Mutating a minibinder against an anti-sigma factor antagonist

The target was an anti-sigma factor antagonist from Mycobacteriaceae.

Target sequence: MDGQLCTENWVGRVAVVAASGDLDMLTAPQLRDAVQAALAKDPTGLIVDLTSVEFLGSAGMQVLMETHNQTDGAQTRFAVVADGPATSRPLKITGIADLIDLFSSLDDALGNLTA

Starting binder sequence: GNFIFLILILIDLLVAYAKENGNPELIKKIKDFYKDIFDKPDDIKDEEELIEDMKKFFEEQGIDDVDELEYIFFRFP

The two are predicted to dock like this:
Amino acid sequence: MDGQLCTENWVGRVAVVAASGDLDMLTAPQLRDAVQAALAKDPTGLIVDLTSVEFLGSAGMQVLMETHNQTDGAQTRFAVVADGPATSRPLKITGIADLIDLFSSLDDALGNLTA
Amino acid sequence: GNFIFLILILIDLLVAYAKENGNPELIKKIKDFYKDIFDKPDDIKDEEELIEDMKKFFEEQGIDDVDELEYIFFRFP
């Protein structure tokens, strides 16, 4: 499907939901839906990969916080991949990076979630 | 901490407004303004200065009518 915001891939039992482009009030529901679809498959870990995201708005941040709250106290571990001025810096400045497991690369996140 | 998050909410509302109006020039300007907020972490502005900068940015984009600001604010809580 052309123009898909999110893709779902698997590394063993870890789901990787990769987003691209803008995560704003108009597009954040697509990320929320992709995250919920992945979680419904009972993964041992969920990674939201923001490497290709060009703008991370408050609506996108809200999906990350909701996902953290949903997985905190459940069997699925949750991590976020972000390394850039459009994603990791807003997450650090807002304090959200203190709530979630934030990694600079997919390999680091996978290494942590599979250990 | 909450003050910065409120600013981000307002920016997200402005992006939604620009996309609904099909205004790619405005979207670019909003993204540039967004990056400027995070580009200089040592350039700390107090709340009053940042609000003034936001008002000036809104005015430059033609969003200076109180009714338009109320529409944006109340449409996307």

Every structure and every verdict on binding was computed rather than measured.

Round 1. The binder received I4S + F5Q + I11Y + K31R. Its I4 had touched target I93, F5 target S58 and M61, and I11 target F55, while K31 met target F55 and formed a salt bridge with target D22. This variant was predicted to engage the target less tightly than the starting design, which served as the reference. No reliable pose emerged. Making nonpolar positions polar may have hurt, but no mutation could be singled out.

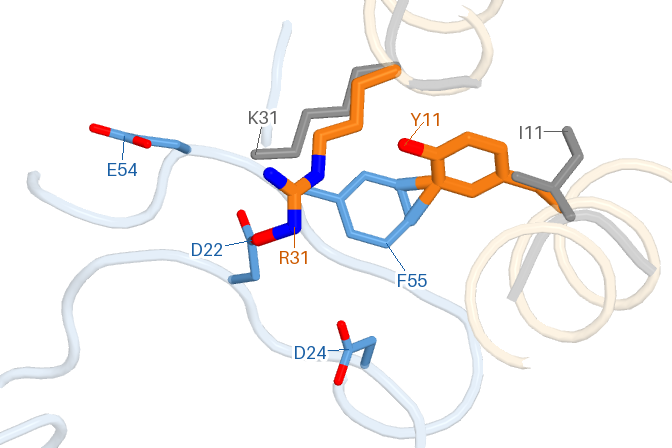
K31R and I11Y near target D22, D24, E54 and F55, with old side chains gray, new ones orange and target residues blue. Dashes in these pictures mark polar contacts in a single prediction; the description keeps to bonds found in a majority of the models.

Round 2. L8I altered a leucine that rested against target M61. Predicted binding was about the same, and the reference stood. Isoleucine kept that contact and added target G57 and S58, suggesting that either shape of nonpolar side chain fitted.

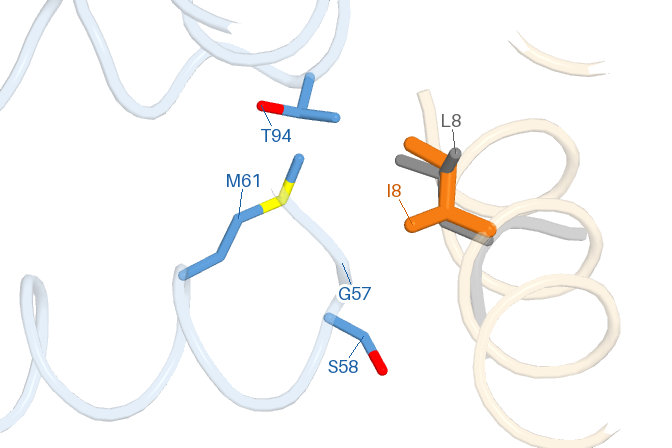
L8I beside target G57, S58, M61 and T94.

Round 3. A16V + Y34K + F38P changed an alanine touching target M25, a tyrosine against target F55 and P90, and a phenylalanine against target P90 and I93. Hydrogen bonds had also joined binder Y34 to the target L56 backbone, and the binder F38 backbone to target R89. The combination hurt predicted binding. Its placement was uncertain, but proline may have distorted the second helix.

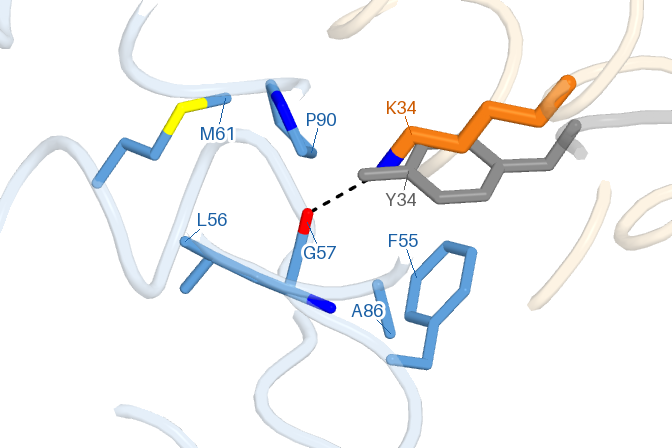
Y34K near target F55, L56 and P90.

Round 4. In F5Y + D12M + L13M, binder F5 had touched target S58 and M61, and L13 target M25. Binder D12 had hydrogen-bonded to the target backbone at M25, S58 and A59, and to the S58 side chain. Predicted affinity was lower, with no dependable pose. Methionine's inability to replace those hydrogen bonds was a plausible cause.

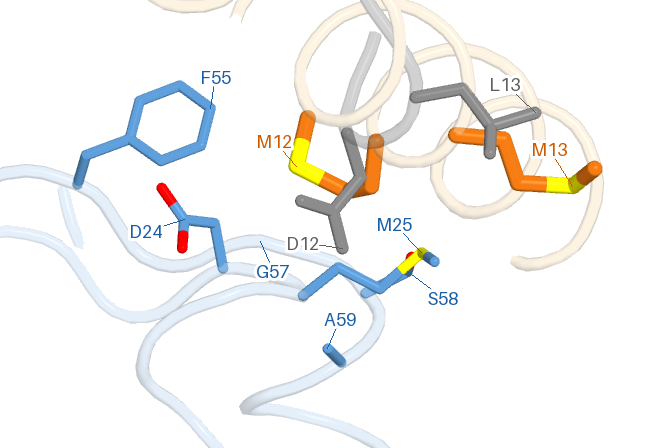
D12M and L13M near target D24, M25, S58 and A59.

Round 5. F76W enlarged a binder loop residue that had no consistent target contact. The computed verdict was roughly neutral for binding, and the mutation was not kept. Tryptophan found no lasting partner either, which probably explained the indifference.

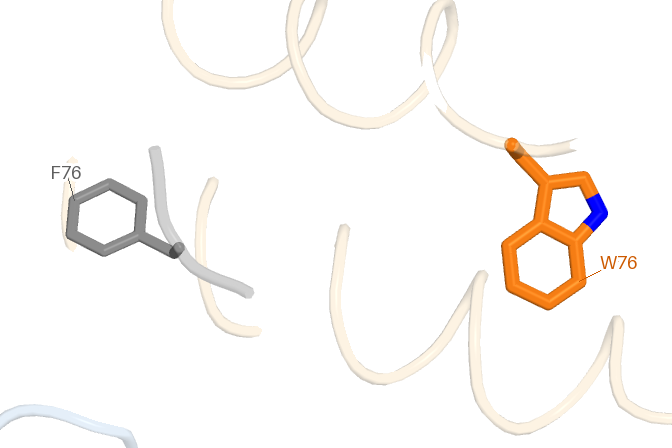
F76W, with the old binder overlaid on the new pose and no target residue close enough to draw.

Round 6. D12L replaced only the aspartate that hydrogen-bonded to target M25, S58 and A59. The binder bearing it was predicted to hold the target less tightly than the reference did, and could not be placed reliably. Leucine resembles aspartate in shape but cannot accept hydrogen bonds from backbone amides, so the site apparently needed polarity.

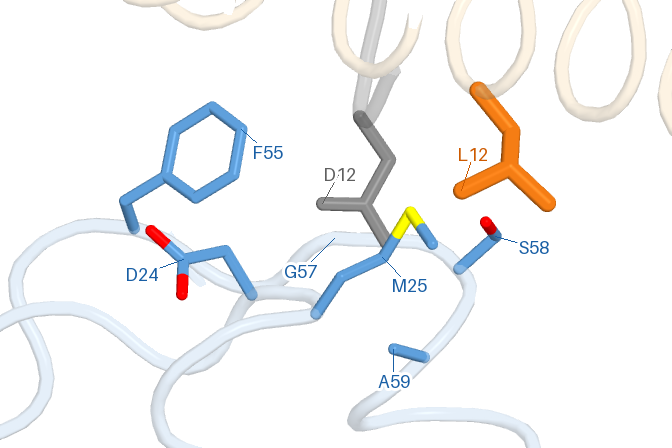
D12L near target M25, G57, S58 and A59.

Round 7. D12E + V15L + F76Y changed the same aspartate, a valine against target D24 and F55, and the noncontacting loop phenylalanine. Modelled binding was about the same, so the reference remained. Glutamate preserved the hydrogen bonds, presumably through its carboxylate, and leucine touched target F55. Binder F5 gained target I96, while binder K31 lost target F55.

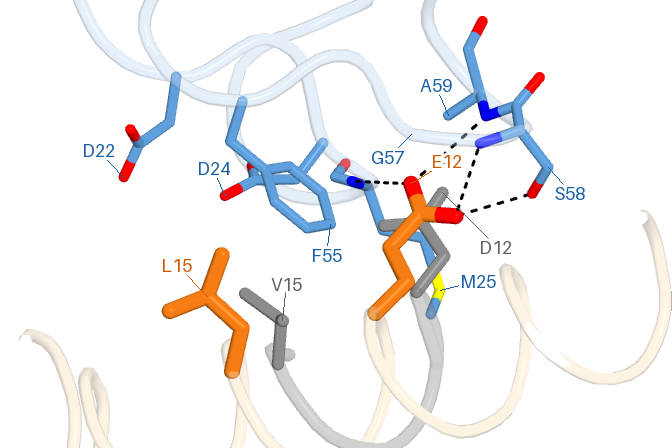
D12E and V15L beside target D24, M25, F55 and S58.

Round 8. V15L alone lengthened the side chain that met target D24 and F55. It helped predicted binding, and this design became the reference. Leucine touched the same residues, so it may simply have fitted more closely against the target's aromatic ring.

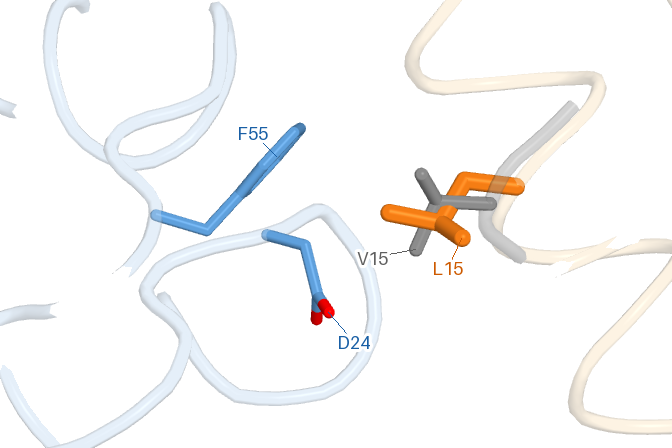
V15L beside target D24 and F55.

Round 9. D12E extended the acid bonded to target M25, S58 and A59, now with binder L15 in place. Predicted affinity was lower. The hydrogen bonds survived and contacts appeared elsewhere, including a salt bridge from binder K31 to target E54, but L15 lost target D24. These shifts gave no clear explanation, although the penalty suggested that D12E had masked the benefit of V15L in round 7.

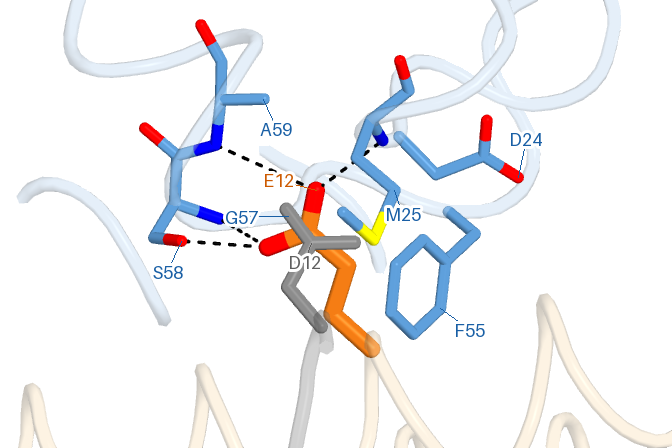
D12E beside target D24, M25, F55, S58 and A59.

Round 10. N2L + I4H + L8V + D12T changed the binder's noncontacting N2, its I4 against target I93 and T94, its L8 against target M61, and the hydrogen-bonding aspartate. The set was computed to be about neutral for binding and was dropped. Histidine kept the isoleucine's partners, and valine added target G57 and S58. Threonine hydrogen-bonded only to target S58, but gains such as a backbone hydrogen bond between binder G1 and target I93 may have compensated.

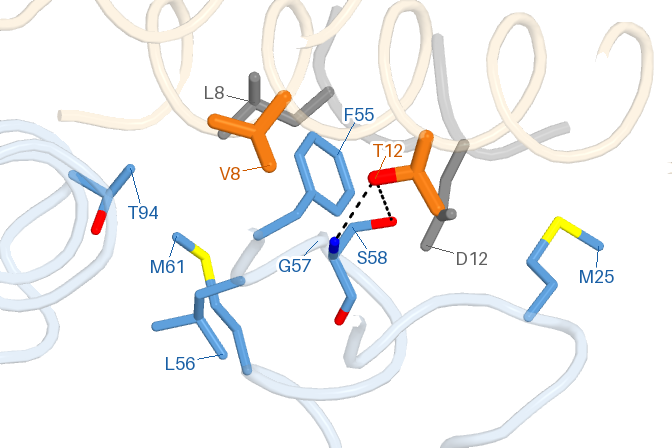
D12T and L8V beside target M25, G57, S58 and M61.

Round 11. In F5W + D12G + A16E + Y34W, binder F5 had touched target S58, M61 and M65, A16 target M25 and L26, and Y34 target F55, L56 and P90, while D12 supplied its hydrogen bonds. The variant was predicted to engage the target far less tightly than the reference did. No trustworthy pose resulted. Loss of the anchoring acid, charge beside a nonpolar patch and bulkier rings could each have contributed.

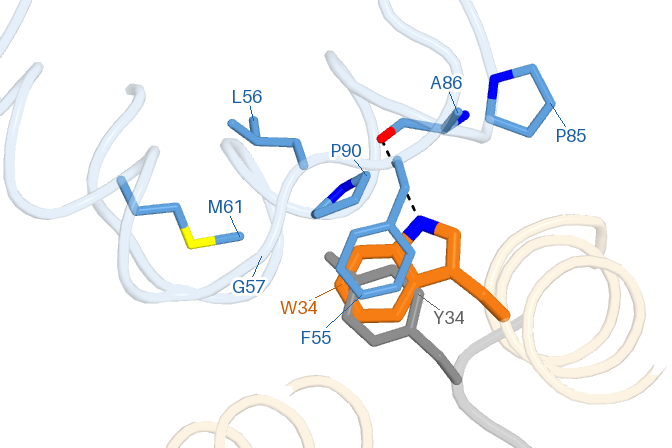
Y34W near target F55, L56, A86 and P90.

Round 12. D12E + A16V + Y34N altered the hydrogen-bonding aspartate, the alanine against target M25 and L26, and the tyrosine meeting target F55, L56 and P90. Predicted binding was stronger, and all three mutations entered the reference. Glutamate held the hydrogen bonds, valine kept alanine's partners, and asparagine touched only target F55. Binder F5 moved from target S58 and M61 to T94 and I96, and binder K31 formed a salt bridge with target E54. Since D12E alone had hurt, its companions apparently offset or accommodated it, perhaps through valine's larger nonpolar surface.

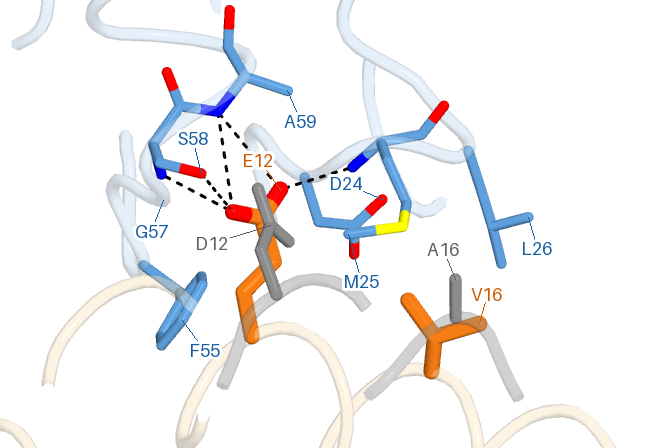
D12E and A16V beside target M25, L26, S58 and A59.

Round 13. In I4M + L8I + I27Q + P41T, binder I4 had touched target I93 and T94, and L8 target M61. Binder I27 had no steady partner, and P41 only grazed target R89. The set helped predicted binding and was carried forward. Methionine retained target I93, isoleucine met target G57 and M61, and threonine hydrogen-bonded to target R89, against which binder F38 now also rested. A better hold on that arginine was a possible reason, though no mutation was isolated in this background.

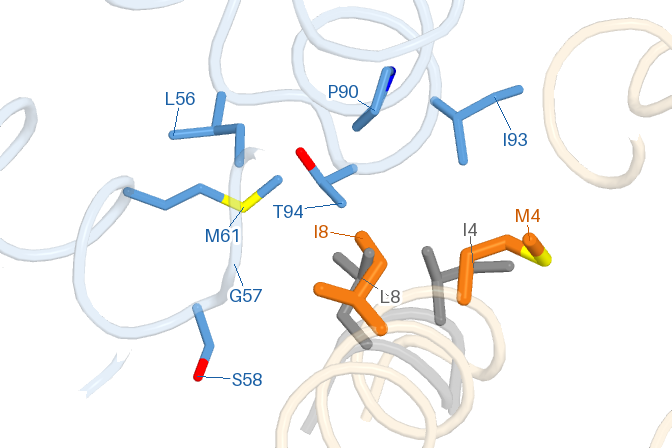
L8I and I4M near target G57, M61, I93 and T94.

Round 14. P24K + D39E + V66P changed binder D39, which lay against target P85, and two residues without regular target contacts. Predicted affinity was higher, and the variant became the reference. Glutamate only brushed target P85, and the other two positions still lacked partners, so the contacts did not explain the gain.

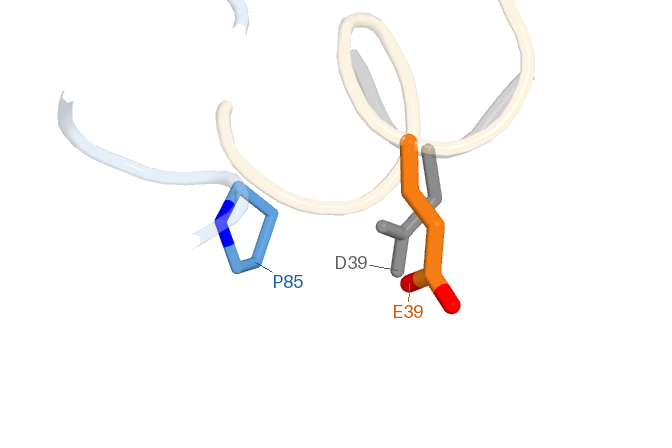
D39E beside target P85.

Round 15. In F5Y + L13S + L15F + D42I, binder F5 had touched target T94 and I96, L13 target M25, and L15 target D22 and F55, while D42 skimmed target R89 and I93. The computed verdict was destabilizing for binding. Tyrosine hydrogen-bonded to the target S58 backbone and phenylalanine kept leucine's partners, but serine and isoleucine made no steady contacts. Binder K19 and K31 also lost packing against target D22. Reduced packing, including that on target M25, may have outweighed the new bond.

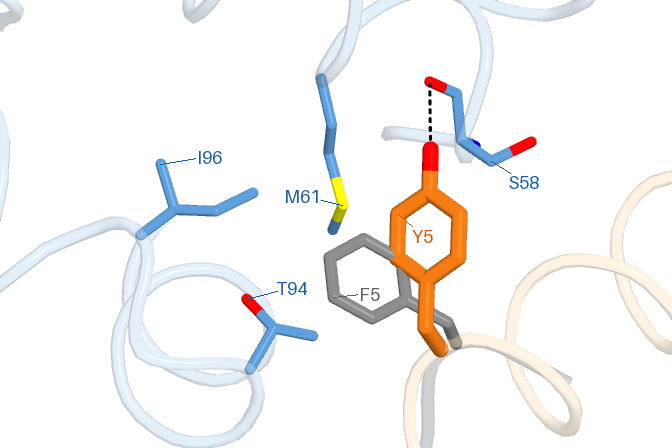
F5Y near target S58, M61, T94 and I96.

Round 16. L13I + T41A + F58Y changed the leucine against target M25, a threonine that touched target I93 and bonded through its backbone to target R89, and a noncontacting phenylalanine. This binder was predicted to hold the target less tightly than the reference did. Alanine kept the backbone bond but lost target I93, isoleucine lost target M25, and binder F5 traded target I96 for S58. Sparser nonpolar packing again seemed the likely cause.

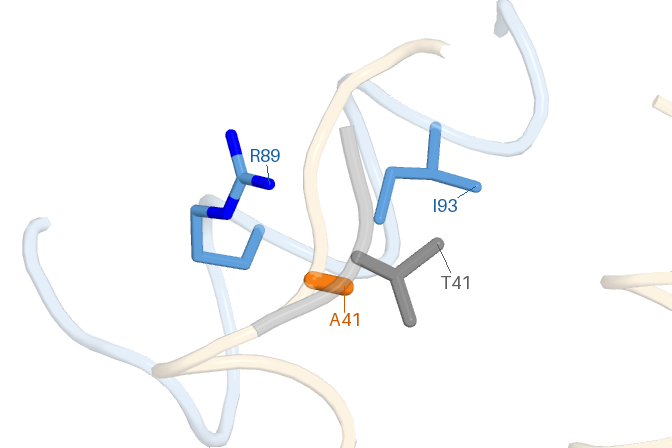
T41A beside target R89 and I93.

Round 17. E12Y + F38Y + E39R replaced the glutamate bonded to target M25, S58 and A59, the phenylalanine against target R89, P90 and I93, and the glutamate grazing target P85. Predicted binding was far weaker, and no credible pose was found. A bulky ring probably could not stand in for the carboxylate at position 12, although the other mutations may have shared the blame.

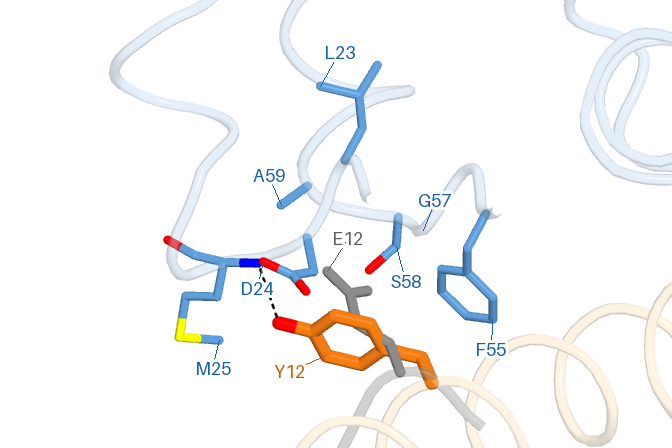
E12Y near target D24, M25, S58 and A59.

Round 18. E12Y + F38W + E39S + D42E changed those same three binder positions and the aspartate lightly touching target R89 and I93. The set greatly hurt predicted binding, again leaving the pose unresolved. E12Y, shared with the previous round, was the leading suspect but was never tested alone.

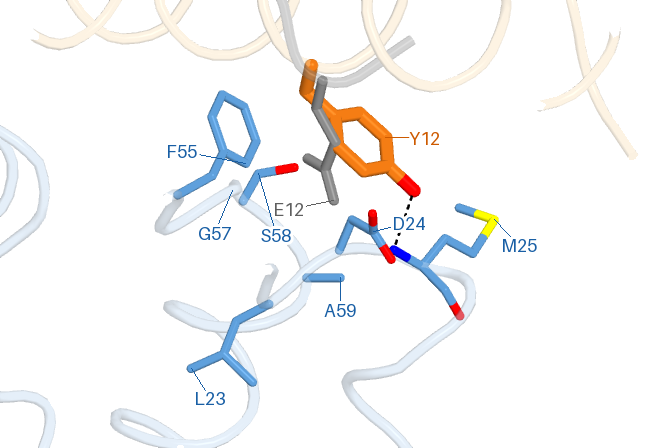
E12Y near target M25, F55, G57 and S58.

Round 19. D42E + D46K + F73H altered that lightly engaged aspartate and two binder residues without steady target contacts. Predicted affinity was lower. Glutamate just reached target R89, lysine and histidine found no partners, and binder F76 lost a contact it had by then acquired with target M25. The effect may therefore have been indirect, acting through the binder's own shape.

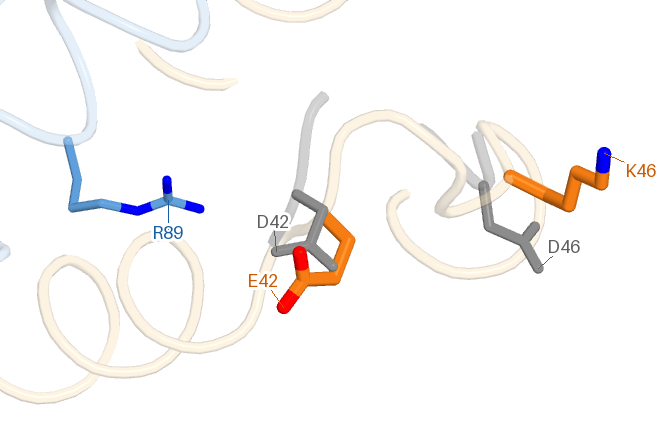
D42E and D46K, shown with target R89.

The best design was the reference from round 14, which was predicted to bind far better than the start and had a confidently modelled interface. It carried I4M + L8I + D12E + V15L + A16V + P24K + I27Q + Y34N + D39E + P41T + V66P.

Final binder sequence: GNFMFLIIILIELLLVYAKENGNKELQKKIKDFNKDIFEKTDDIKDEEELIEDMKKFFEEQGIDDPDELEYIFFRFP

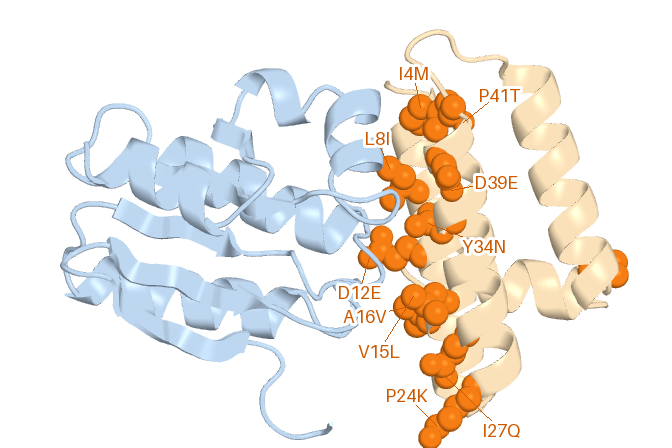
The final complex, with the target pale blue, the binder pale orange and side chains that differ from the start as orange spheres.

The predictions favored a hydrogen-bond acceptor at binder position 12, facing the target backbone at M25, S58 and A59. Aspartate served, as did glutamate or threonine alongside suitable mutations, whereas every variant with leucine, methionine, glycine or tyrosine there fared worse. Around this anchor, they favored nonpolar side chains on the first helix: positions 4 and 5 against target I93, T94 and I96, position 8 against target M61, I11 and L15 against target F55, and L13 and V16 against target M25.

The favored design also paired binder K19 and K31 with the target acids D22, D24 and E54, and set binder F38 and T41 against target R89 and I93. Position 34 did not need an aromatic ring. The changes to avoid were loss of the acceptor at position 12 and, on the weaker evidence of combined mutations, replacement of binder L13 or F38.